A histidine sits on a short loop at the edge of an otherwise helical, largely hydrophobic site. It belongs to our target, Brefeldin A-inhibited guanine nucleotide-exchange protein 1-like, shown here as what may be a single domain. Every structure and binding effect below comes from a prediction model, so treat them as plausible estimates rather than measurements.

The target sequence: MVVRCIAQMVNSQARNIRSGWKNIFSVFHLAASDSDKSIVELAFHTTGHVINELYPNHFSIMIDSFQDAVKTLSEFACNSNFPSISMDSISLIKSCADCIHRKPQVCLNLNKYMKLFDL

The starting design, a 67-residue minibinder: MKKKEKKREKRREKLQKLAQEAKDDIAAALEDLDDDDDDDDETEFLRQMLQELLTILQKILIAQAAA

Predicted complex (target, then binder):
Amino acid sequence: MVVRCIAQMVNSQARNIRSGWKNIFSVFHLAASDSDKSIVELAFHTTGHVINELYPNHFSIMIDSFQDAVKTLSEFACNSNFPSISMDSISLIKSCADCIHRKPQVCLNLNKYMKLFDL
Amino acid sequence: MKKKEKKREKRREKLQKLAQEAKDDIAAALEDLDDDDDDDDETEFLRQMLQELLTILQKILIAQAAA
Repeated sequence: MVVRCIAQMVNSQARNIRSGWKNIFSVFHLAASDSDKSIVELAFHTTGHVINELYPNHFSIMIDSFQDAVKTLSEFACNSNFPSISMDSISLIKSCADCIHRKPQVCLNLNKYMKLFDL
Repeated sequence: MKKKEKKREKRREKLQKLAQEAKDDIAAALEDLDDDDDDDDETEFLRQMLQELLTILQKILIAQAAA
């Protein structure tokens, strides 16, 4: 099962993933509209792990994955088959906004990111 | 009034409330960025990220209203 393999990779090696975040979240985005509870829950839990556990300490992961993660959260939120996941997706969106709104920490990390890419 | 319909309606109301609250918080954060005179690339990137979150919350609220 592709979702299970990708979830294991993210949970064990996320900080070693540099260029595959778009592909990872495209799989979770597809899984978010699935009717199979175990697939939807695994994809959601892994998405939440990236946001809650990796974003505060790994700014490059946030920058590289943010747009795709947000699209994935939108799909979870709109899946009417799993209302608790939909509500938790809103809470994750707010967590992203809270991380961004705490300007001094995000500004410091963003400045380092911009220097790395010579922007 | 069916018990299932009332429970589903309460879940929808809670989801709408959570989404509206998140939207209000993000709108306030955007106002804070707009009040800042710093027009650098860092501030513009933060604004774009917050606007993407706001757009998604609006999409969720529209989908809930259509249901």

The binder lays two helices across the site, with that histidine, the target's His101, near one end. Mutations are always in the binder, and their contact partners belong to the target. Each candidate is built on, and compared with, the best design so far, initially the starting design.

## Aspartate at 53

What happens if we change leucine 53 to aspartate? The candidate scores below the start. On the binder's second helix, Leu53 nestles among the target's Phe66, Val70, Ile93, Cys96 and Ala97. With aspartate, the model cannot place the binder reliably, probably because burying a charge there is costly.

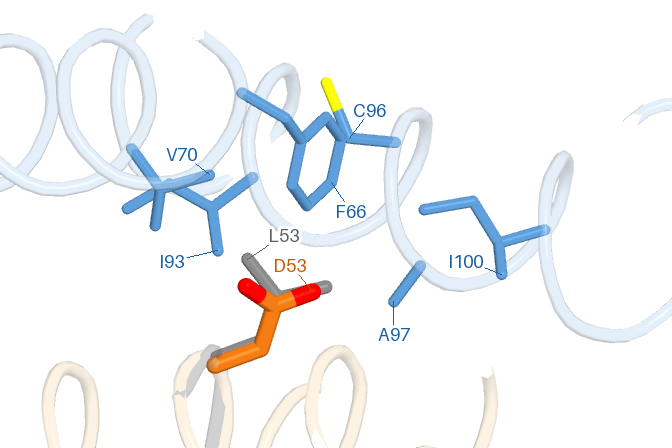
Leucine 53 to aspartate near Phe66, Val70 and Ile93, with the old side chain gray, the new one orange and target residues blue. The close-ups each come from a single predicted structure, whose polar contacts are dashed; only those that persist from model to model count as bonds in the text.

## One turn back

How about methionine 49 to aspartate? Predicted affinity decreases. The binder's Met49 lies against the target's Met62, Phe66 and Ile100, which offer a carboxylate no obvious partner. No dependable complex emerges.

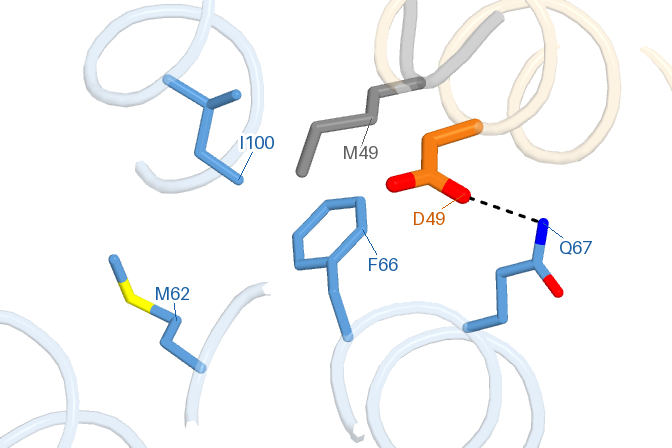
Methionine 49 to aspartate, near Met62, Phe66 and Ile100.

## Hydrophobic exchanges

What if we combine leucine 33 to alanine, methionine 49 to isoleucine and leucine 50 to methionine? This is predicted to bind worse. The binder's Leu33 had no stable contact, while its Met49 and Leu50 shared the target's Ile100. The binder's placement becomes uncertain, obscuring which change matters.

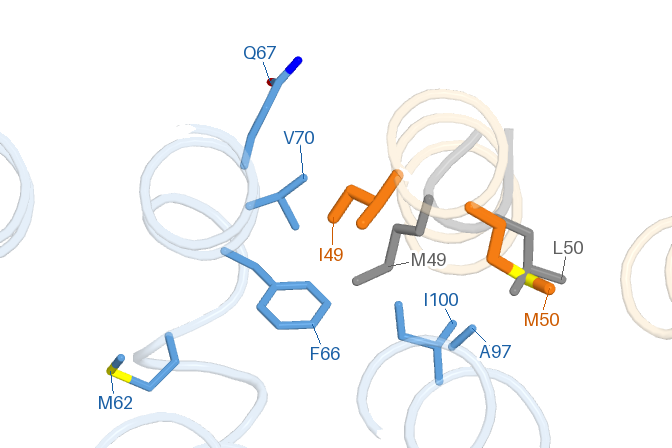
Methionine 49 to isoleucine and leucine 50 to methionine, near Phe66, Ala97 and Ile100.

## Lysine at 53

How do aspartate 41 to asparagine and leucine 53 to lysine fare? They score below the start, with no trustworthy pose. The binder's Asp41 only grazed the target's Met114, so the likelier cause is a charge entering the hydrophobic pocket around position 53.

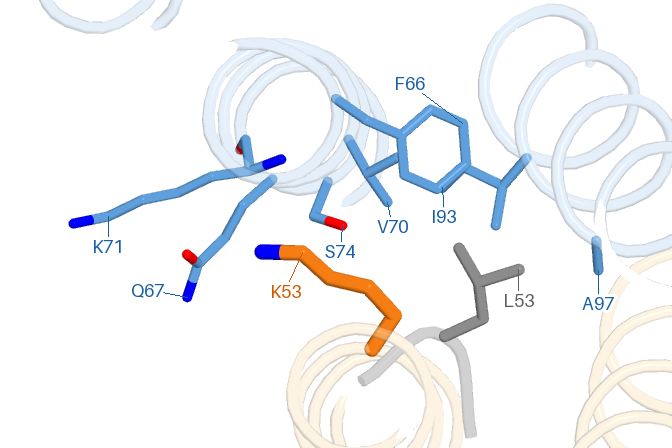
Leucine 53 to lysine, near Phe66, Val70 and Ile93.

## Along the second helix

What about methionine 49 to leucine, leucine 53 to isoleucine and leucine 57 to tryptophan? Predicted affinity falls, and the binding mode is unresolved. All three stay hydrophobic, so shape may matter too. Tryptophan could crowd the target's Ile90 and Ile93, where the binder's Leu57 rested.

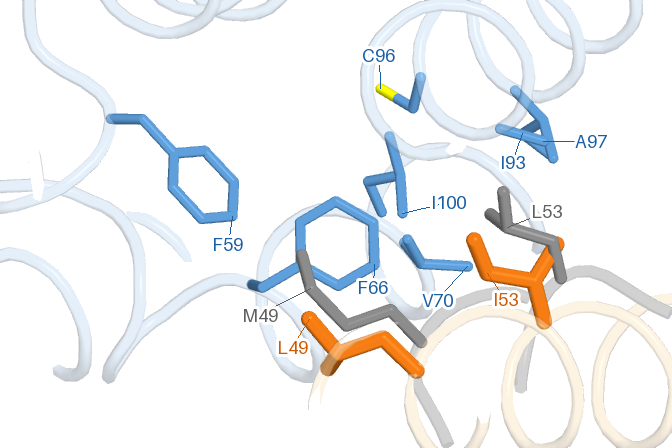
Leucine 53 to isoleucine and methionine 49 to leucine, near Phe66, Ile93 and Ile100.

## Redistributing bulk

Suppose we change alanine 19 to valine, methionine 49 to alanine and leucine 53 to alanine? The candidate is predicted to bind worse and has no reliable placement. The alanines presumably leave the target's Phe66 uncovered, while valine adds bulk to the first helix beside the target's Ile90.

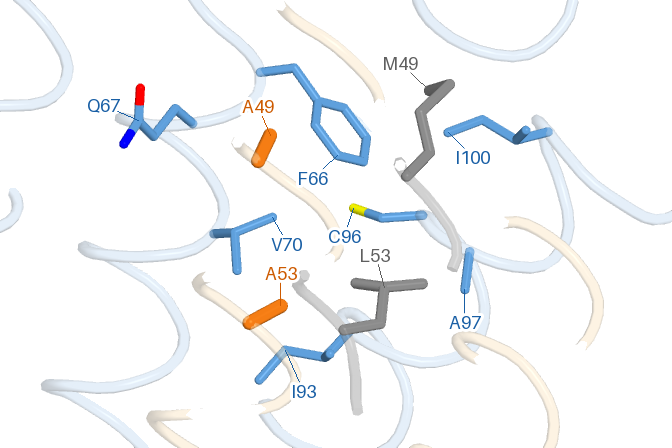
Leucine 53 and methionine 49 to alanine, near Phe66, Val70 and Ile100.

## Positions 33 and 45

What comes of leucine 33 to tyrosine with phenylalanine 45 to glutamate? Predicted affinity is essentially unchanged. The binder's Tyr33 reaches the target's His101, and its Glu45 still leans on Ile63 as phenylalanine did. Both may be neutral, or they may cancel out. Neither is kept.

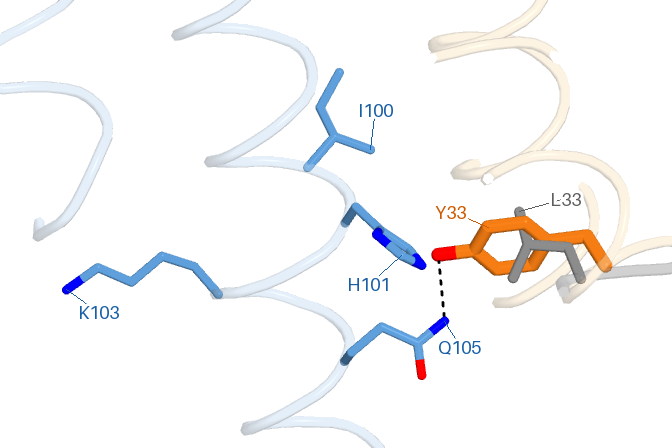
Leucine 33 to tyrosine, near Ile100 and His101.

## Positions 32 and 50

And aspartate 32 to glutamate with leucine 50 to tyrosine? This candidate scores above the start and becomes the best design so far. The binder's Tyr50 keeps leucine's contacts with the target's Ala97 and Ile100, adding a hydrogen bond to the His101 backbone. Position 32 loses its own hydrogen bond to His101, so the ring is the likelier contributor, though neither mutation is tried alone.

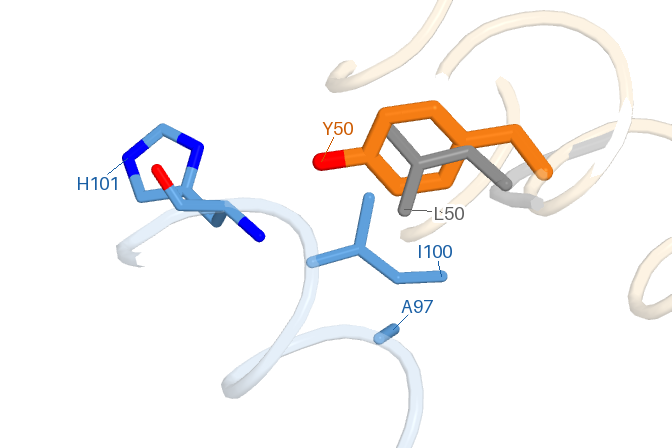
Leucine 50 to tyrosine, near Ala97, Ile100 and His101.

## Trading isomers

Does it matter if we change leucine 53 to isoleucine and isoleucine 60 to leucine? Predicted affinity decreases sharply, and no convincing pose remains. The binder's Ile60 had rested on the target's Ser74, Ala77 and Ile90. Both swaps only move a branch point, suggesting a close fit at one position or both.

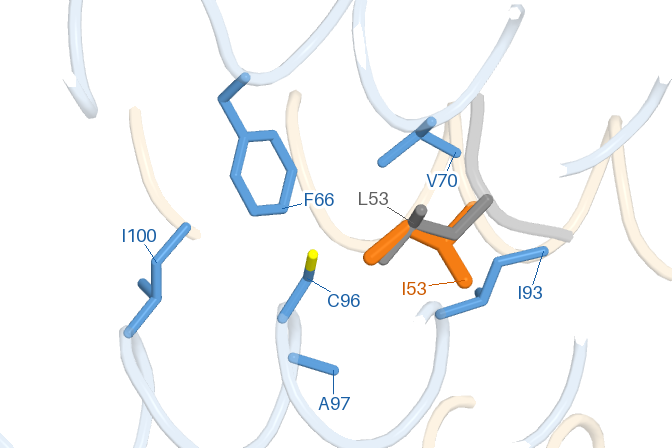
Leucine 53 to isoleucine, near Phe66, Val70 and Ile93.

## Two glycines and a lysine

What follows from alanine 22 to glycine, glutamate 42 to lysine and leucine 46 to glycine? The design is predicted to bind worse. The binder's Glu42 had a salt bridge with the target's Lys103, whereas lysine only meets Leu108. The glycines give up most packing against the target's Lys94 and Ile100, and may also loosen the helices.

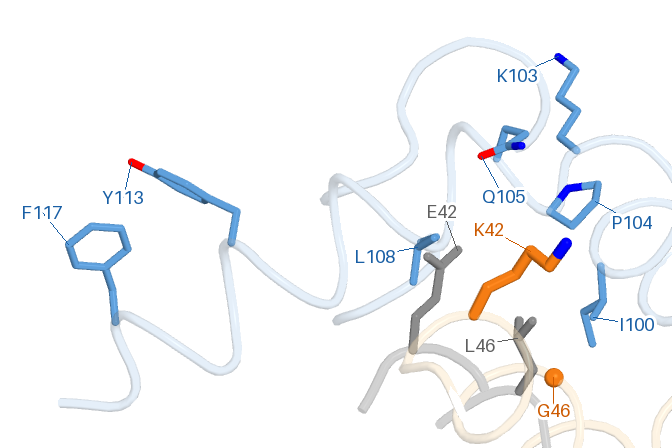
Glutamate 42 to lysine and leucine 46 to glycine, near Ile100, Lys103 and Leu108.

## Leucine at 19

What does alanine 19 to leucine do alone? It scores far below the best design so far. The binder's Ala19 just brushes the target's Ile90, and leucine leaves the complex unresolved. There is probably little room here, consistent with the earlier valine candidate.

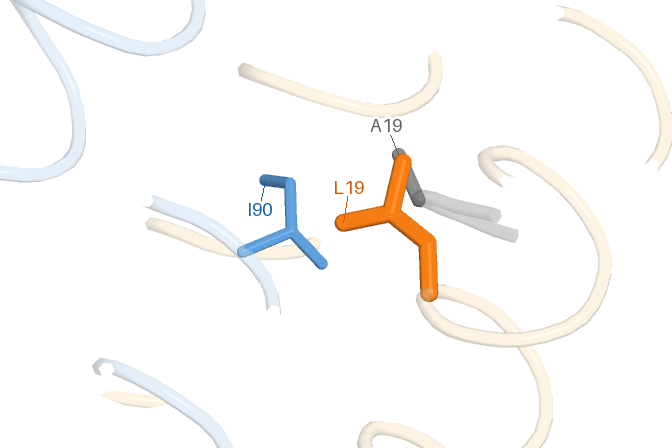
Alanine 19 to leucine, beside Ile90.

## Lysine at 18

Next door, what about leucine 18 to lysine? Predicted affinity increases, and the mutation is carried forward. Like leucine, the binder's Lys18 lies along the target's Met87 and Ile90, but it also hydrogen bonds to Ser91. A long carbon chain with a polar tip seems to suit this border between greasy and polar surface.

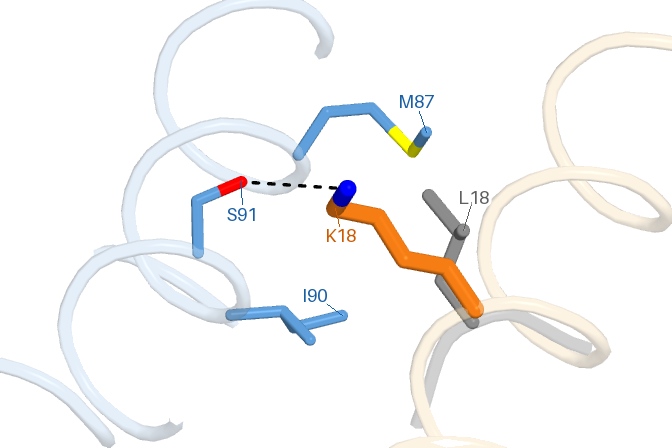
Leucine 18 to lysine, near Met87, Ile90 and Ser91.

## Along the first helix

How do lysine 14 to leucine and alanine 22 to methionine perform? They are predicted to bind much worse, with no credible pose. The binder's Lys14 had touched the target's Met87, and its Ala22 sat against Lys94. Methionine may be too large for that gap, but the two effects cannot be separated.

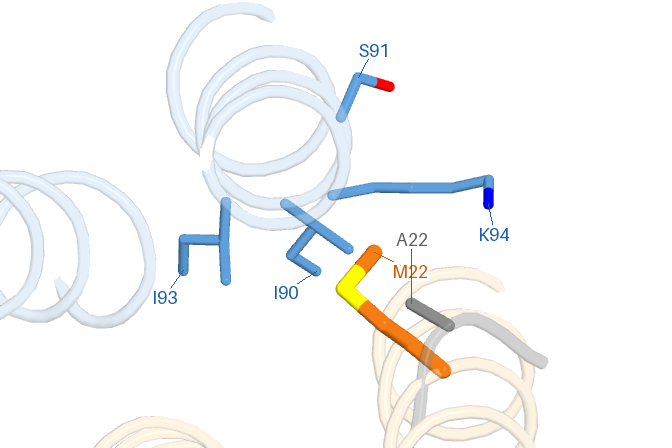
Alanine 22 to methionine, near Ile90 and Lys94.

## Positions 29 and 52

What if we pair alanine 29 to lysine with glutamate 52 to glutamine? The pair scores above the best design so far, and both stay. Where alanine hardly reached the target's His101, the binder's Lys29 contacts it and Ala97, forming a salt bridge with Asp98 that later models do not retain. Its Gln52 keeps touching the target's Phe66, now without a charge. Either could help.

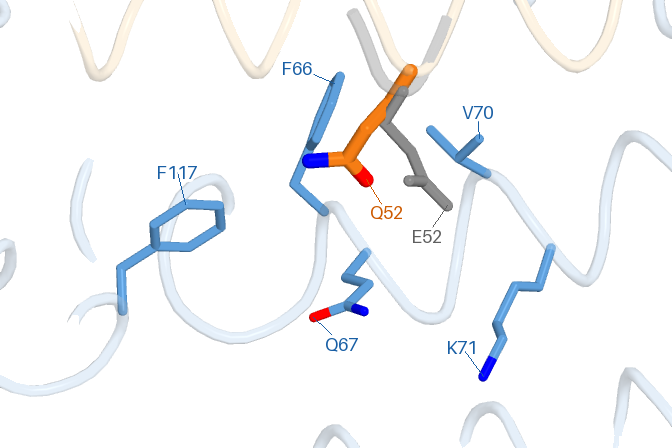
Glutamate 52 to glutamine, near Phe66, Gln67 and Val70.

## Alanine at 56

What is the effect of isoleucine 56 to alanine? The candidate is predicted to bind better and is adopted. Isoleucine pressed on the target's Val70, Ser74 and Ile93, which alanine only skims, while the binder's Ile60 gains contact with Ser74. Removing bulk may let the helix settle more comfortably.

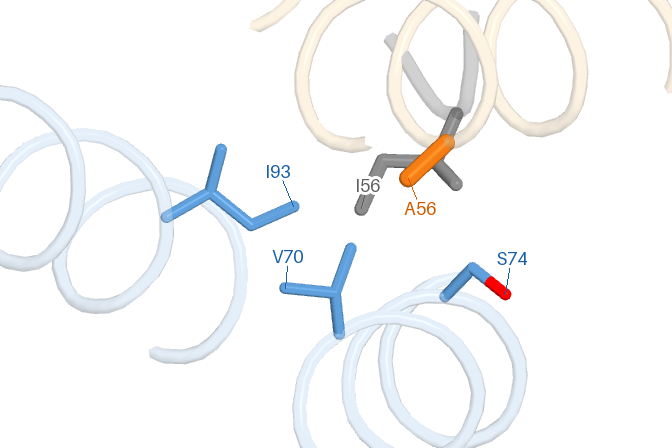
Isoleucine 56 to alanine, near Val70, Ser74 and Ile93.

## Moving charges

What about lysine 29 to arginine, glutamate 42 to glutamine and tyrosine 50 to aspartate? Predicted affinity decreases. The binder's Arg29 and Asp50 both hydrogen bond to the target's His101, but position 50 lets go of Ala97 and Ile100, position 42 of Leu110 and Asn111, and Leu53 of Ile93 and Cys96. The new polar contacts apparently cannot repay that packing.

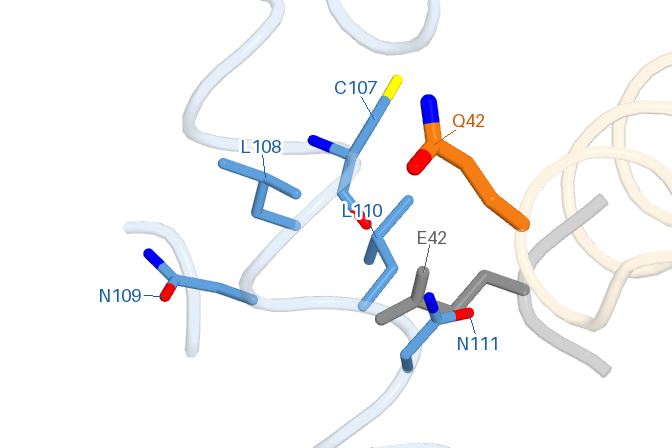
Glutamate 42 to glutamine, near Cys107, Leu110 and Asn111.

## Positions 41, 50 and 64

How do aspartate 41 to alanine, tyrosine 50 to phenylalanine and glutamine 64 to histidine fare? Together they score above the best design so far, and all are kept. The binder's Ala41 gains contact with the target's Met114, and its His64 hydrogen bonds to the backbone of Ala77, which glutamine only grazed. Its Phe50 rests on the target's Ile100 and His101 without tyrosine's hydrogen bond, so that bond looks dispensable. The credit cannot be divided.

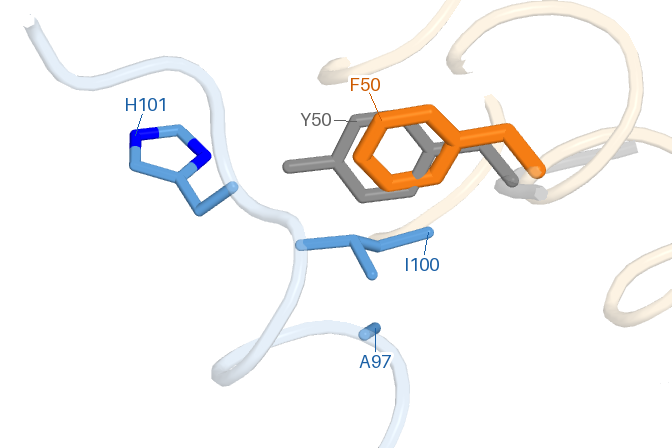
Tyrosine 50 to phenylalanine, near Ala97, Ile100 and His101.

## Aspartate at 42

What changes with glutamate 42 to aspartate? It is predicted to bind worse. The binder's Glu42 now lies against the target's Leu110 and Met114 and hydrogen bonds to Asn111. Aspartate trades these for Leu108 and a salt bridge with Lys112, suggesting that reach matters as well as charge.

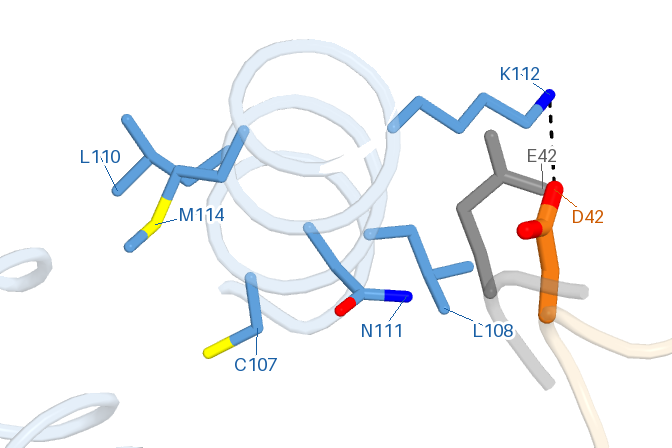
Glutamate 42 to aspartate, near Leu110, Asn111 and Lys112.

## Positions 33 and 56

What happens with leucine 33 to alanine and alanine 56 to isoleucine? Predicted affinity drops steeply. Position 33 loses only a faint touch on the target's Arg102, while the binder's Ile56 again presses on Val70, Ser74 and Ile93. Farther off, its Glu42 loses Asn111 and Met114, and its Asp25 approaches the target's like-charged Asp98. This fits the earlier preference for alanine at 56, though position 33 may contribute.

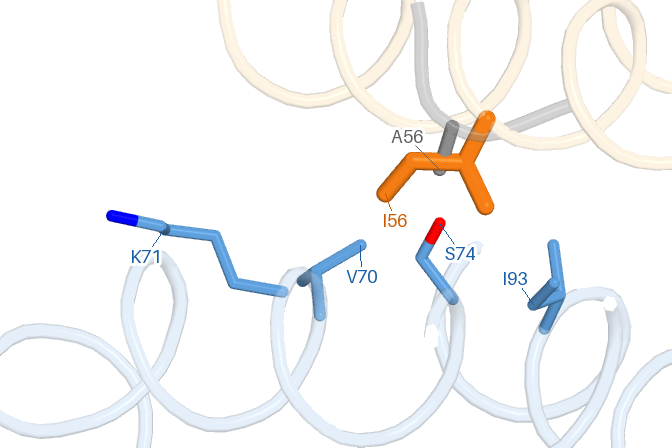
Alanine 56 to isoleucine, near Val70, Ser74 and Ile93.

## What this target wants

The overall best is the candidate that introduced Ala41, Phe50 and His64. It also carries Lys18, Lys29, Glu32, Gln52 and Ala56, has a confidently modelled interface, and is predicted to bind far better than the start.

Its sequence: MKKKEKKREKRREKLQKKAQEAKDDIAAKLEELDDDDDDDAETEFLRQMFQQLLTALQKILIAHAAA

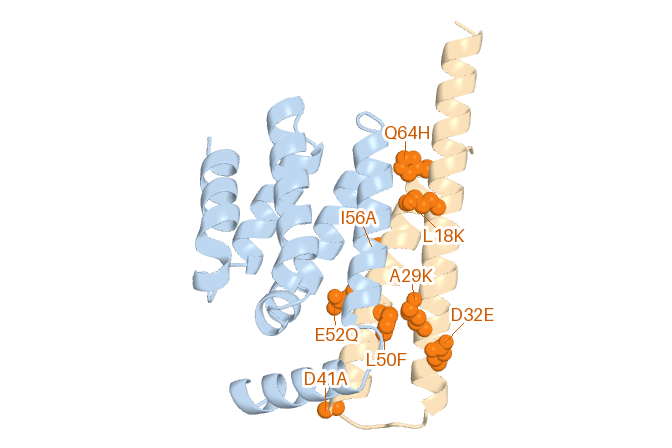
The final complex, with the target pale blue, the binder pale orange and side chains that differ from the start as orange spheres.

The predictions favor a hydrophobic core on the binder's second helix: Leu53 in the pocket formed by the target's Phe66, Val70 and Ile93, flanked by Met49, Leu57 and Ile60. They favor an aromatic ring at binder position 50, beside the target's Ile100 and His101, and alanine at 19 and 56, and probably at 22.

Around the edges, they favor long side chains that pack and offer a polar tip, notably the binder's Lys18 by the target's Ser91 and its Glu42 by Asn111. The binder's Lys29, Ala41, Gln52 and His64 have support only in combination.

The predictions argue against charges at binder positions 49 and 53, extra bulk at 19 and 56, and a shorter side chain at 42. Even swaps between leucine and isoleucine in the core deserve caution, since shape appears to count alongside hydrophobicity.